Reshaping a minibinder against a bacterial ParB/Sulfiredoxin domain

The starting design is a helical minibinder of 87 residues that rests its second and third helices against a bacterial ParB/Sulfiredoxin domain-containing protein.

Target: MAKAKVKKIKWLADVEGHDYPAAESYLTLLYPQEKVAEMIARFKNAAIVQFKAKDIFRASRLSLLGVSNSHVEKDREKIKKGKSLSPLLLARDEQTGRVVIADGYHRMCAIYEFNEDAFIHCKII

Starting binder: GREFEMSEELARLYARLTPDNQRKARRARRNHYRRFREYIRELRRASGGGVSDEEVEEEREEFEDAMNSGLEHAFQQLLERRRRANS

Structure prediction before any mutation:
Amino acid sequence: MAKAKVKKIKWLADVEGHDYPAAESYLTLLYPQEKVAEMIARFKNAAIVQFKAKDIFRASRLSLLGVSNSHVEKDREKIKKGKSLSPLLLARDEQTGRVVIADGYHRMCAIYEFNEDAFIHCKII
Amino acid sequence: GREFEMSEELARLYARLTPDNQRKARRARRNHYRRFREYIRELRRASGGGVSDEEVEEEREEFEDAMNSGLEHAFQQLLERRRRANS
Repeated sequence: MAKAKVKKIKWLADVEGHDYPAAESYLTLLYPQEKVAEMIARFKNAAIVQFKAKDIFRASRLSLLGVSNSHVEKDREKIKKGKSLSPLLLARDEQTGRVVIADGYHRMCAIYEFNEDAFIHCKII
Repeated sequence: GREFEMSEELARLYARLTPDNQRKARRARRNHYRRFREYIRELRRASGGGVSDEEVEEEREEFEDAMNSGLEHAFQQLLERRRRANS
């Protein structure tokens, strides 16, 4: 599949405030409530770092979503319009040895389609 | 007050979950929406009441988008794990 050179992805300087409640909802399916509260506090205090999209996918062991997913398409439209994206929230799960994508999985899929070597802005705890 | 509403895609995935995972999902939705109301309350306090109703509605729209995206991701992962366990 031939692709034109991908536009530079713009990132917000910090995670949008409403992303923390969303990440909490996801994490509650995986962890006890007390641990989730601690994880959210840690995210709020964490610095922004960068990892390549392909490295995050390898560490997460997730499958990519196809282009028909509405959330992925919505994120693609943001990229095309030059809008800034909220950094991802990642957590190391010591028990499984995987990286959990607590927020931003669809943003990741959208970016990966354009450039698997793109650097993803994120917080990781 | 307002209730979090699932998108059509999220509702389809939800229907495919096991009963146990459906119960967990419903609990998470209730707690999460309460958390959003708490977040808005704190935002207003921190700004000295300077958050307009329009700004709150914009935050609610972004919250619902983020929630649907995040829960869709979670449901897809639960279904993928179930599919692999059955193969």

The binder's second helix lies by target Pro21, Glu24 and Ser25. Its third runs from target His18, past His71 and His106, to Tyr26, Leu62 and Leu65. All structures and changes in binding here are predictions, not measurements. Each step makes swaps in the reference, the best binder so far, and only improvements carry forward.

Binder Arg84, late in the third helix, has no lasting contact with the target. What would you expect Arg84Tyr to do to binding? Probably nothing. Tyrosine finds no partner either, which likely explains the indifference.

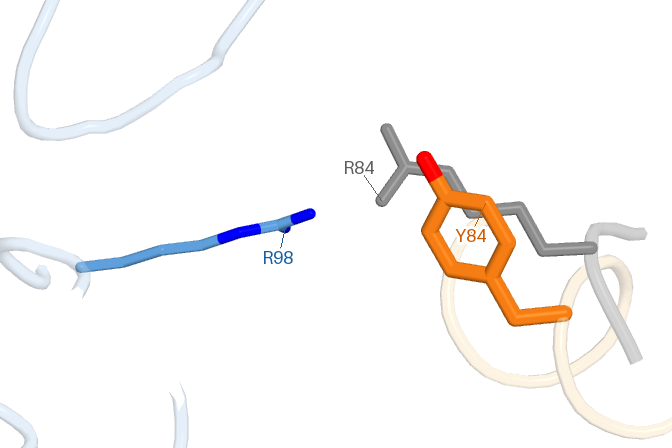
Arg84Tyr near target Arg98, with the old binder overlaid on the new pose, the old side chain gray, the new one orange and target residues blue. The close-ups each come from a single predicted structure, whose polar contacts are dashed; the description keeps to bonds found in a majority of the models.

Binder Ala66 grazes target Asp19 and Ala22, while Glu72 hydrogen-bonds to target Asn69, His71 and His106. Is Ala66Glu/Glu72Gln a gain, a loss or a wash? A predicted loss. The variant cannot be placed reliably on the target. Crowding at 66 or the missing charge at 72 could be responsible, but the two cannot be separated.

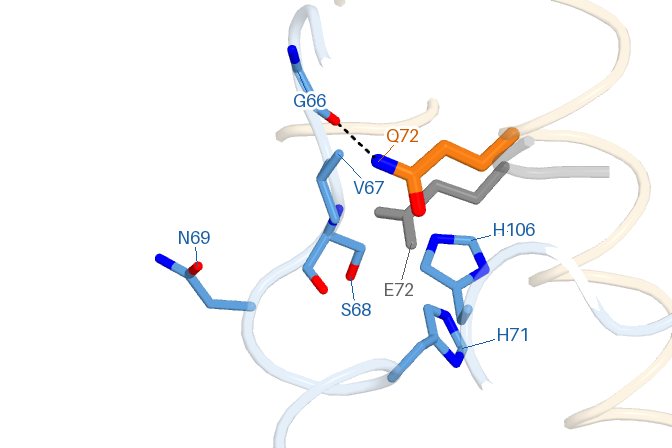
Glu72Gln with target Asn69, His71 and His106.

Binder Gln76 leans against target Leu65. Is the Gln76Asn variant a stronger or weaker binder than the reference? Neither, it is predicted to be about on par. The shorter asparagine loses touch with the target, suggesting that glutamine contributes little.

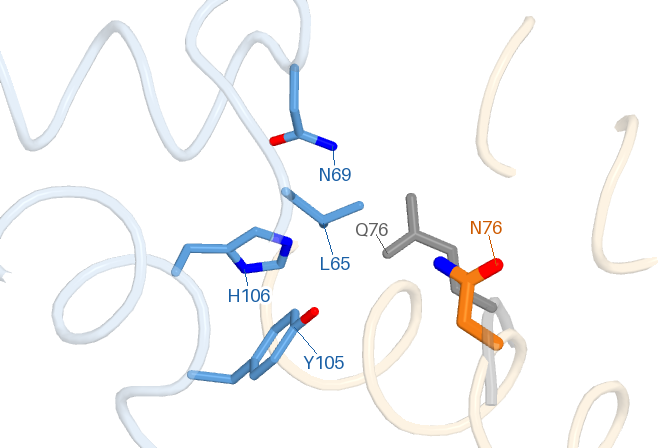
Gln76Asn with target Leu65 and Asn69.

Binder Glu72 bonds to target Asn69, His71 and His106. What do you predict Glu72Asp does to target engagement? Probably stronger engagement, and it becomes the reference. Aspartate keeps the bonds to Asn69 and His106 and nestles against both histidines, while binder Glu9 gains hydrogen bonds to target Ser70. A shorter acid may let the surfaces settle closer.

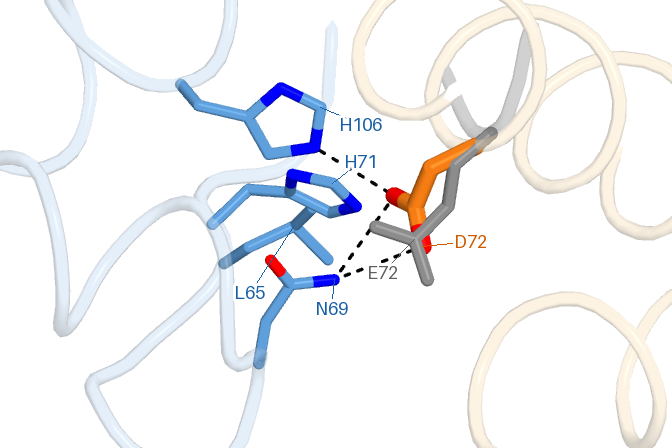
Glu72Asp with target Asn69, His71 and His106.

Binder Glu62 touches target His18. Is Glu62Ala a gain-of-affinity swap? No, predicted affinity is about unchanged, so glutamate stays. Alanine still reaches His18, which suggests the acid group is dispensable.

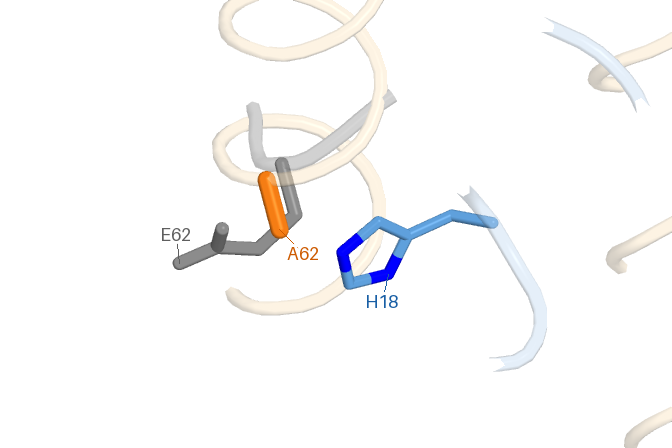
Glu62Ala beside target His18.

Binder Arg35, in the second helix, lies along target Glu24, forms a salt bridge with it and hydrogen-bonds to target Ser25. Does Arg35Gln strengthen the binder's hold? No, modelled binding gets weaker. Glutamine touches Pro21 and hydrogen-bonds to Glu24, but a neutral amide is probably a poor substitute for the charge pair.

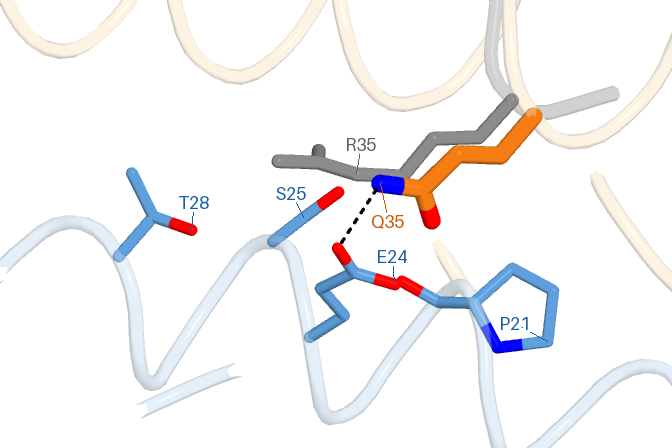
Arg35Gln with target Pro21, Glu24 and Ser25.

Binder Phe63 rests on target His18 and Pro21. What would you expect from Phe63Trp? Probably much stronger binding, and it becomes the reference. Tryptophan meets the same residues, and its broader face plausibly covers their rings more fully. Binder Ala66 also comes against target His18, and Leu71 against target Ser25.

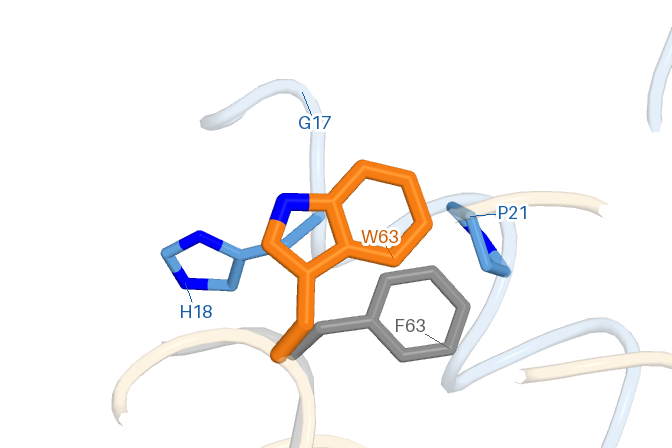
Phe63Trp with target His18 and Pro21.

Binder Arg35 now touches target Pro21 and keeps its salt bridge to Glu24, while Tyr39 has no persistent partner. Gain, loss or wash for Arg35Tyr/Tyr39His? A large predicted loss. Tyr35 contacts Pro21 and hydrogen-bonds to Glu24, and His39 stays unengaged. The vanished salt bridge is a likely cause, though this pair alone cannot show it.

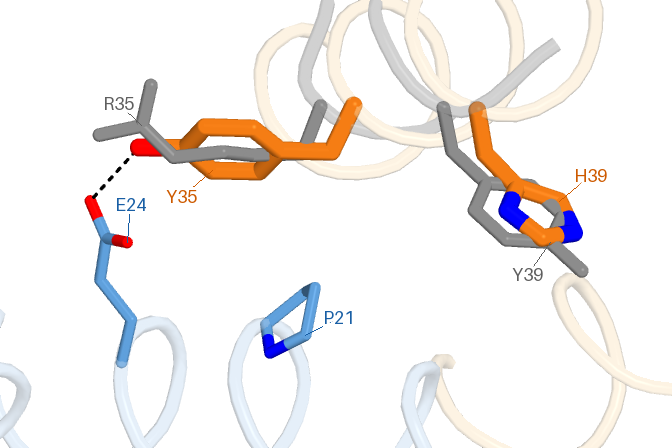
Arg35Tyr/Tyr39His with target Pro21 and Glu24.

Binder Ala66 sits against target His18, and Gln76 now only brushes target Leu65 and Asn69. Is Ala66Gly/Gln76Arg stronger or weaker than the reference? Stronger, by prediction, and both swaps carry forward. Glycine just skims Ala22, arginine lies against Leu65, and binder Glu9 gains a hydrogen bond to target Asn69. Arginine's long stem may suit the leucine, but this step cannot divide the credit.

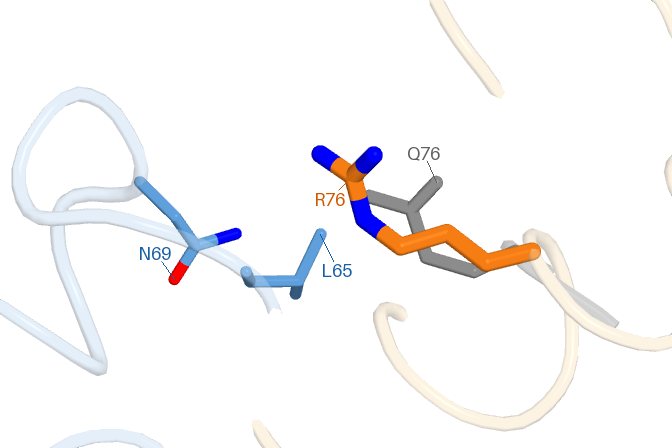
Gln76Arg with target Leu65 and Asn69.

Binder His73 sits among target Tyr26, Leu62 and Tyr105 and hydrogen-bonds to the backbone of target Ile101. How does His73Phe affect engagement? Probably much weaker engagement. Phenylalanine touches all the same residues but has no ring nitrogen to bond with, so this seemingly greasy pocket appears to need a polar partner.

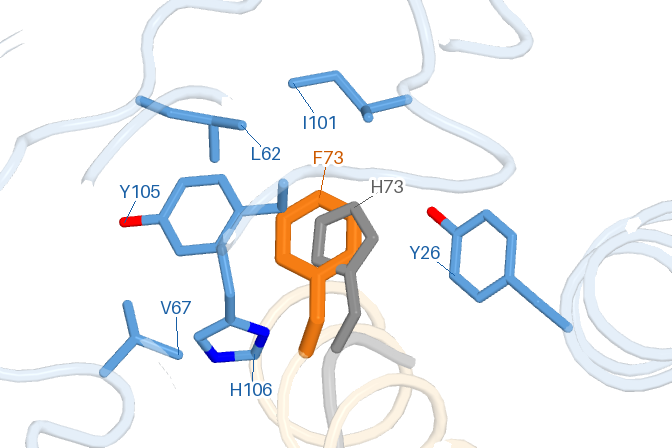
His73Phe with target Tyr26, Leu62, Ile101 and Tyr105.

Binder Trp63 covers target His18 and Pro21. Is Trp63Leu a gain-of-affinity swap? No, it sharply reduces predicted affinity. Leucine keeps His18 but lets go of Pro21, as does binder His32. With tryptophan ahead of both phenylalanine and leucine, a broad aromatic face seems to be what counts.

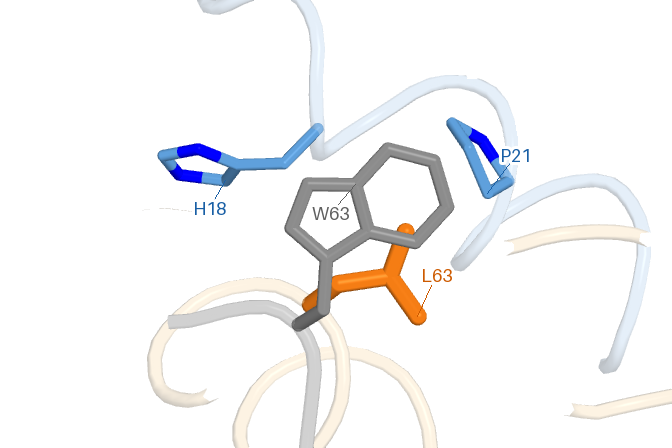
Trp63Leu with target His18 and Pro21.

Binder Ala74 tucks against target Tyr26 and Leu29. Does Ala74Arg tighten the hold? No, computed binding gets weaker. Arginine adds target Leu30, but binder Leu71, Gln77 and Leu78 lose their packing against target Ser25, Tyr26 and Leu29, respectively. A bulky, charged residue probably disturbs a snug nonpolar fit.

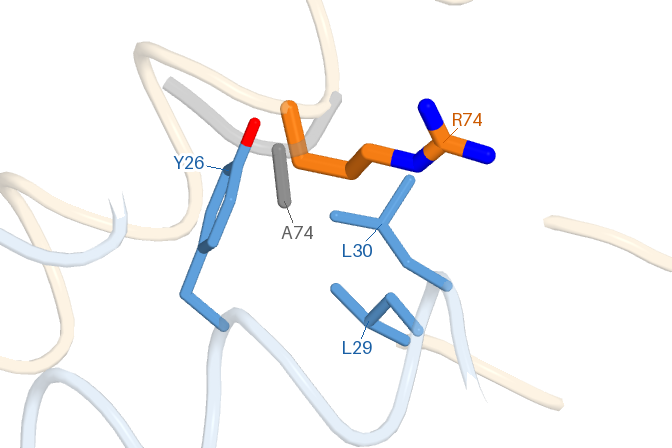
Ala74Arg with target Tyr26, Leu29 and Leu30.

Binder Arg35 lies against target Glu24 and pairs with its charge. What would you expect Arg35Tyr to do on its own? Probably weaken binding greatly. Tyrosine again touches Pro21 and hydrogen-bonds to Glu24, and it needs no change at 39 to do harm. Both neutral replacements fall short, which points to the positive charge.

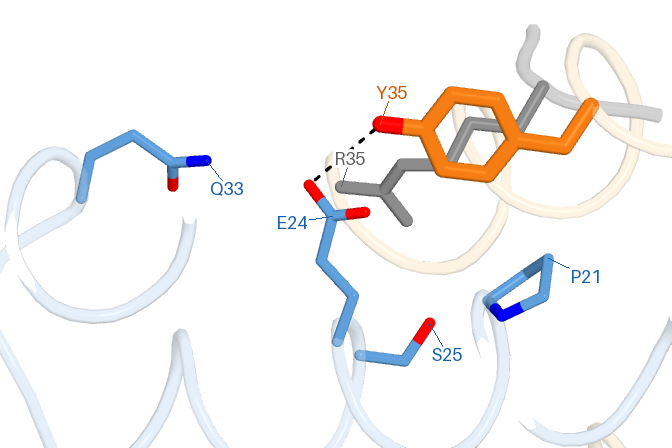
Arg35Tyr with target Pro21, Glu24 and Ser25.

Binder Arg76 runs along target Leu65. Gain, loss or wash for Arg76Gln, which restores the original residue while keeping Gly66? A large predicted loss. Glutamine touches target Leu62 instead, and binder Glu9 loses its bond to target Asn69. Glycine does not sustain the earlier paired gain by itself, so that gain appears to depend on arginine.

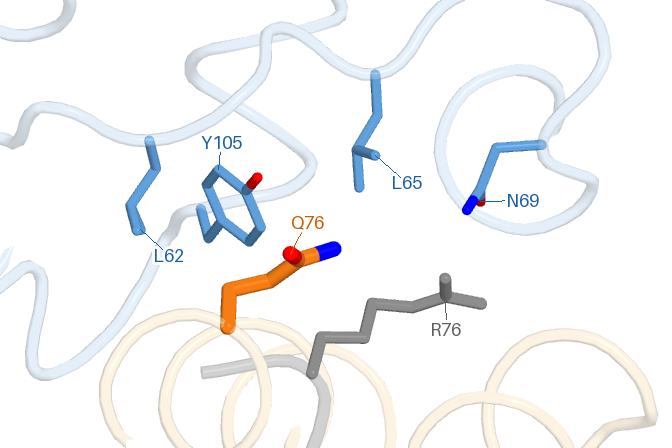
Arg76Gln with target Leu62, Leu65 and Asn69.

Binder His73 occupies the pocket of target Tyr26, Leu62 and Tyr105, bonded to the Ile101 backbone. Is His73Val stronger or weaker than the reference? Much weaker, in the prediction. Valine keeps the tyrosines but loses Leu62 and the hydrogen bond. That missing bond is shared with phenylalanine, making it the likeliest explanation for both.

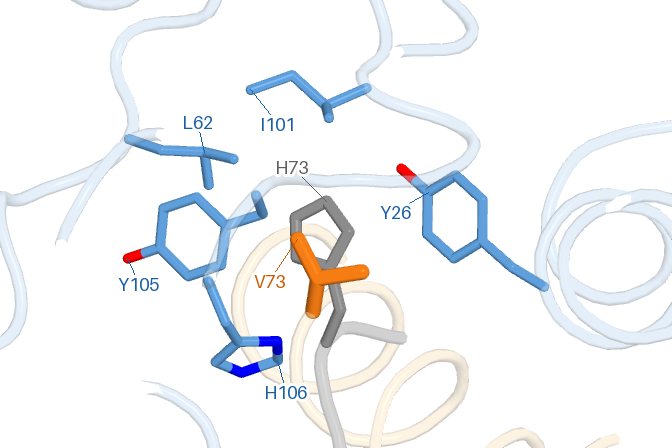
His73Val with target Tyr26, Leu62, Ile101 and Tyr105.

Binder Leu78 meets target Leu29. What do you predict Leu78Val does to engagement? Probably weaker engagement. Valine only grazes Leu29 and Leu30, and is likely too short to complete the hydrophobic contact. Its branching near the backbone also suits a helix less well.

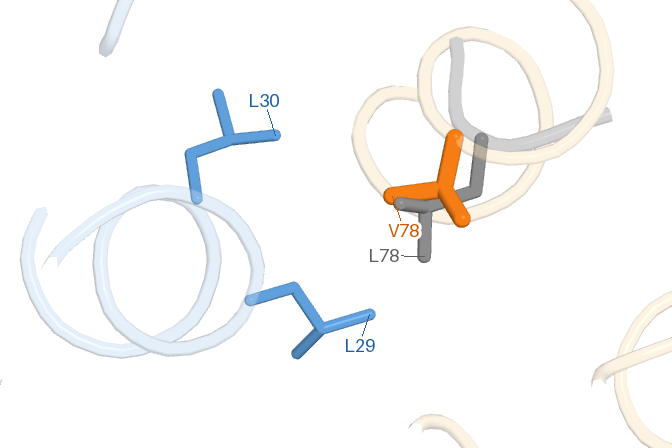
Leu78Val with target Leu29 and Leu30.

Binder Arg76 still rests against target Leu65. Is Arg76Val a gain-of-affinity swap? No, predicted affinity drops steeply. Valine makes no lasting target contact, so being hydrophobic seems no help without reach. Arginine shows no salt bridge here, and the contacts leave the size of its advantage partly unexplained.

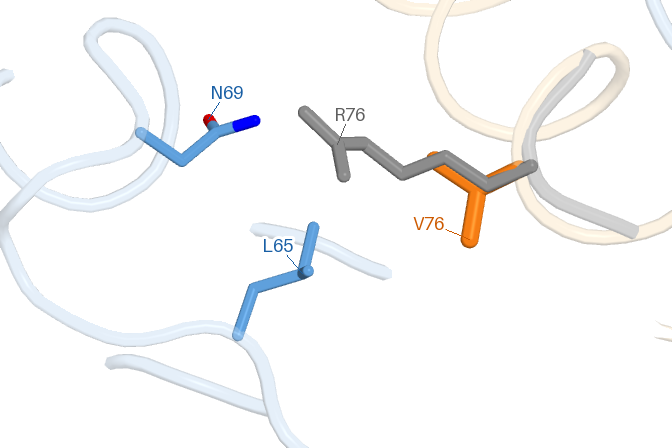
Arg76Val with target Leu65 and Asn69.

The best design overall combines Phe63Trp, Ala66Gly, Glu72Asp and Gln76Arg. It is predicted to bind far better than the start, with a confidently modelled interface.

Final binder: GREFEMSEELARLYARLTPDNQRKARRARRNHYRRFREYIRELRRASGGGVSDEEVEEEREEWEDGMNSGLDHAFRQLLERRRRANS

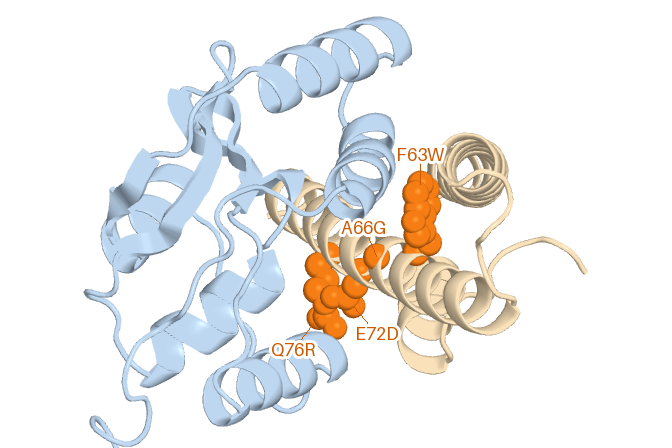
The final complex, with the target pale blue, the binder pale orange and side chains that differ from the start as orange spheres.

For this target, the predictions favor an interface carried mostly by the binder's third helix. They favor tryptophan at 63 over target His18 and Pro21, a short acid at 72 among target Asn69, His71 and His106, and histidine at 73 to bond with the target's Ile101 backbone. Along the adjoining nonpolar surface, they prefer a small residue at 74 against target Tyr26 and Leu29, arginine at 76 reaching target Leu65, and leucine at 78 on target Leu29. From the second helix, Arg35 supplies the positive charge for target Glu24.

Binder positions 62 and 84 each tolerate the swap tried, and Gly66 has no demonstrated benefit of its own. The predictions argue against neutral residues at 35, purely hydrophobic ones at 73, arginine's bulk at 74, and smaller side chains at 63, 76 and 78.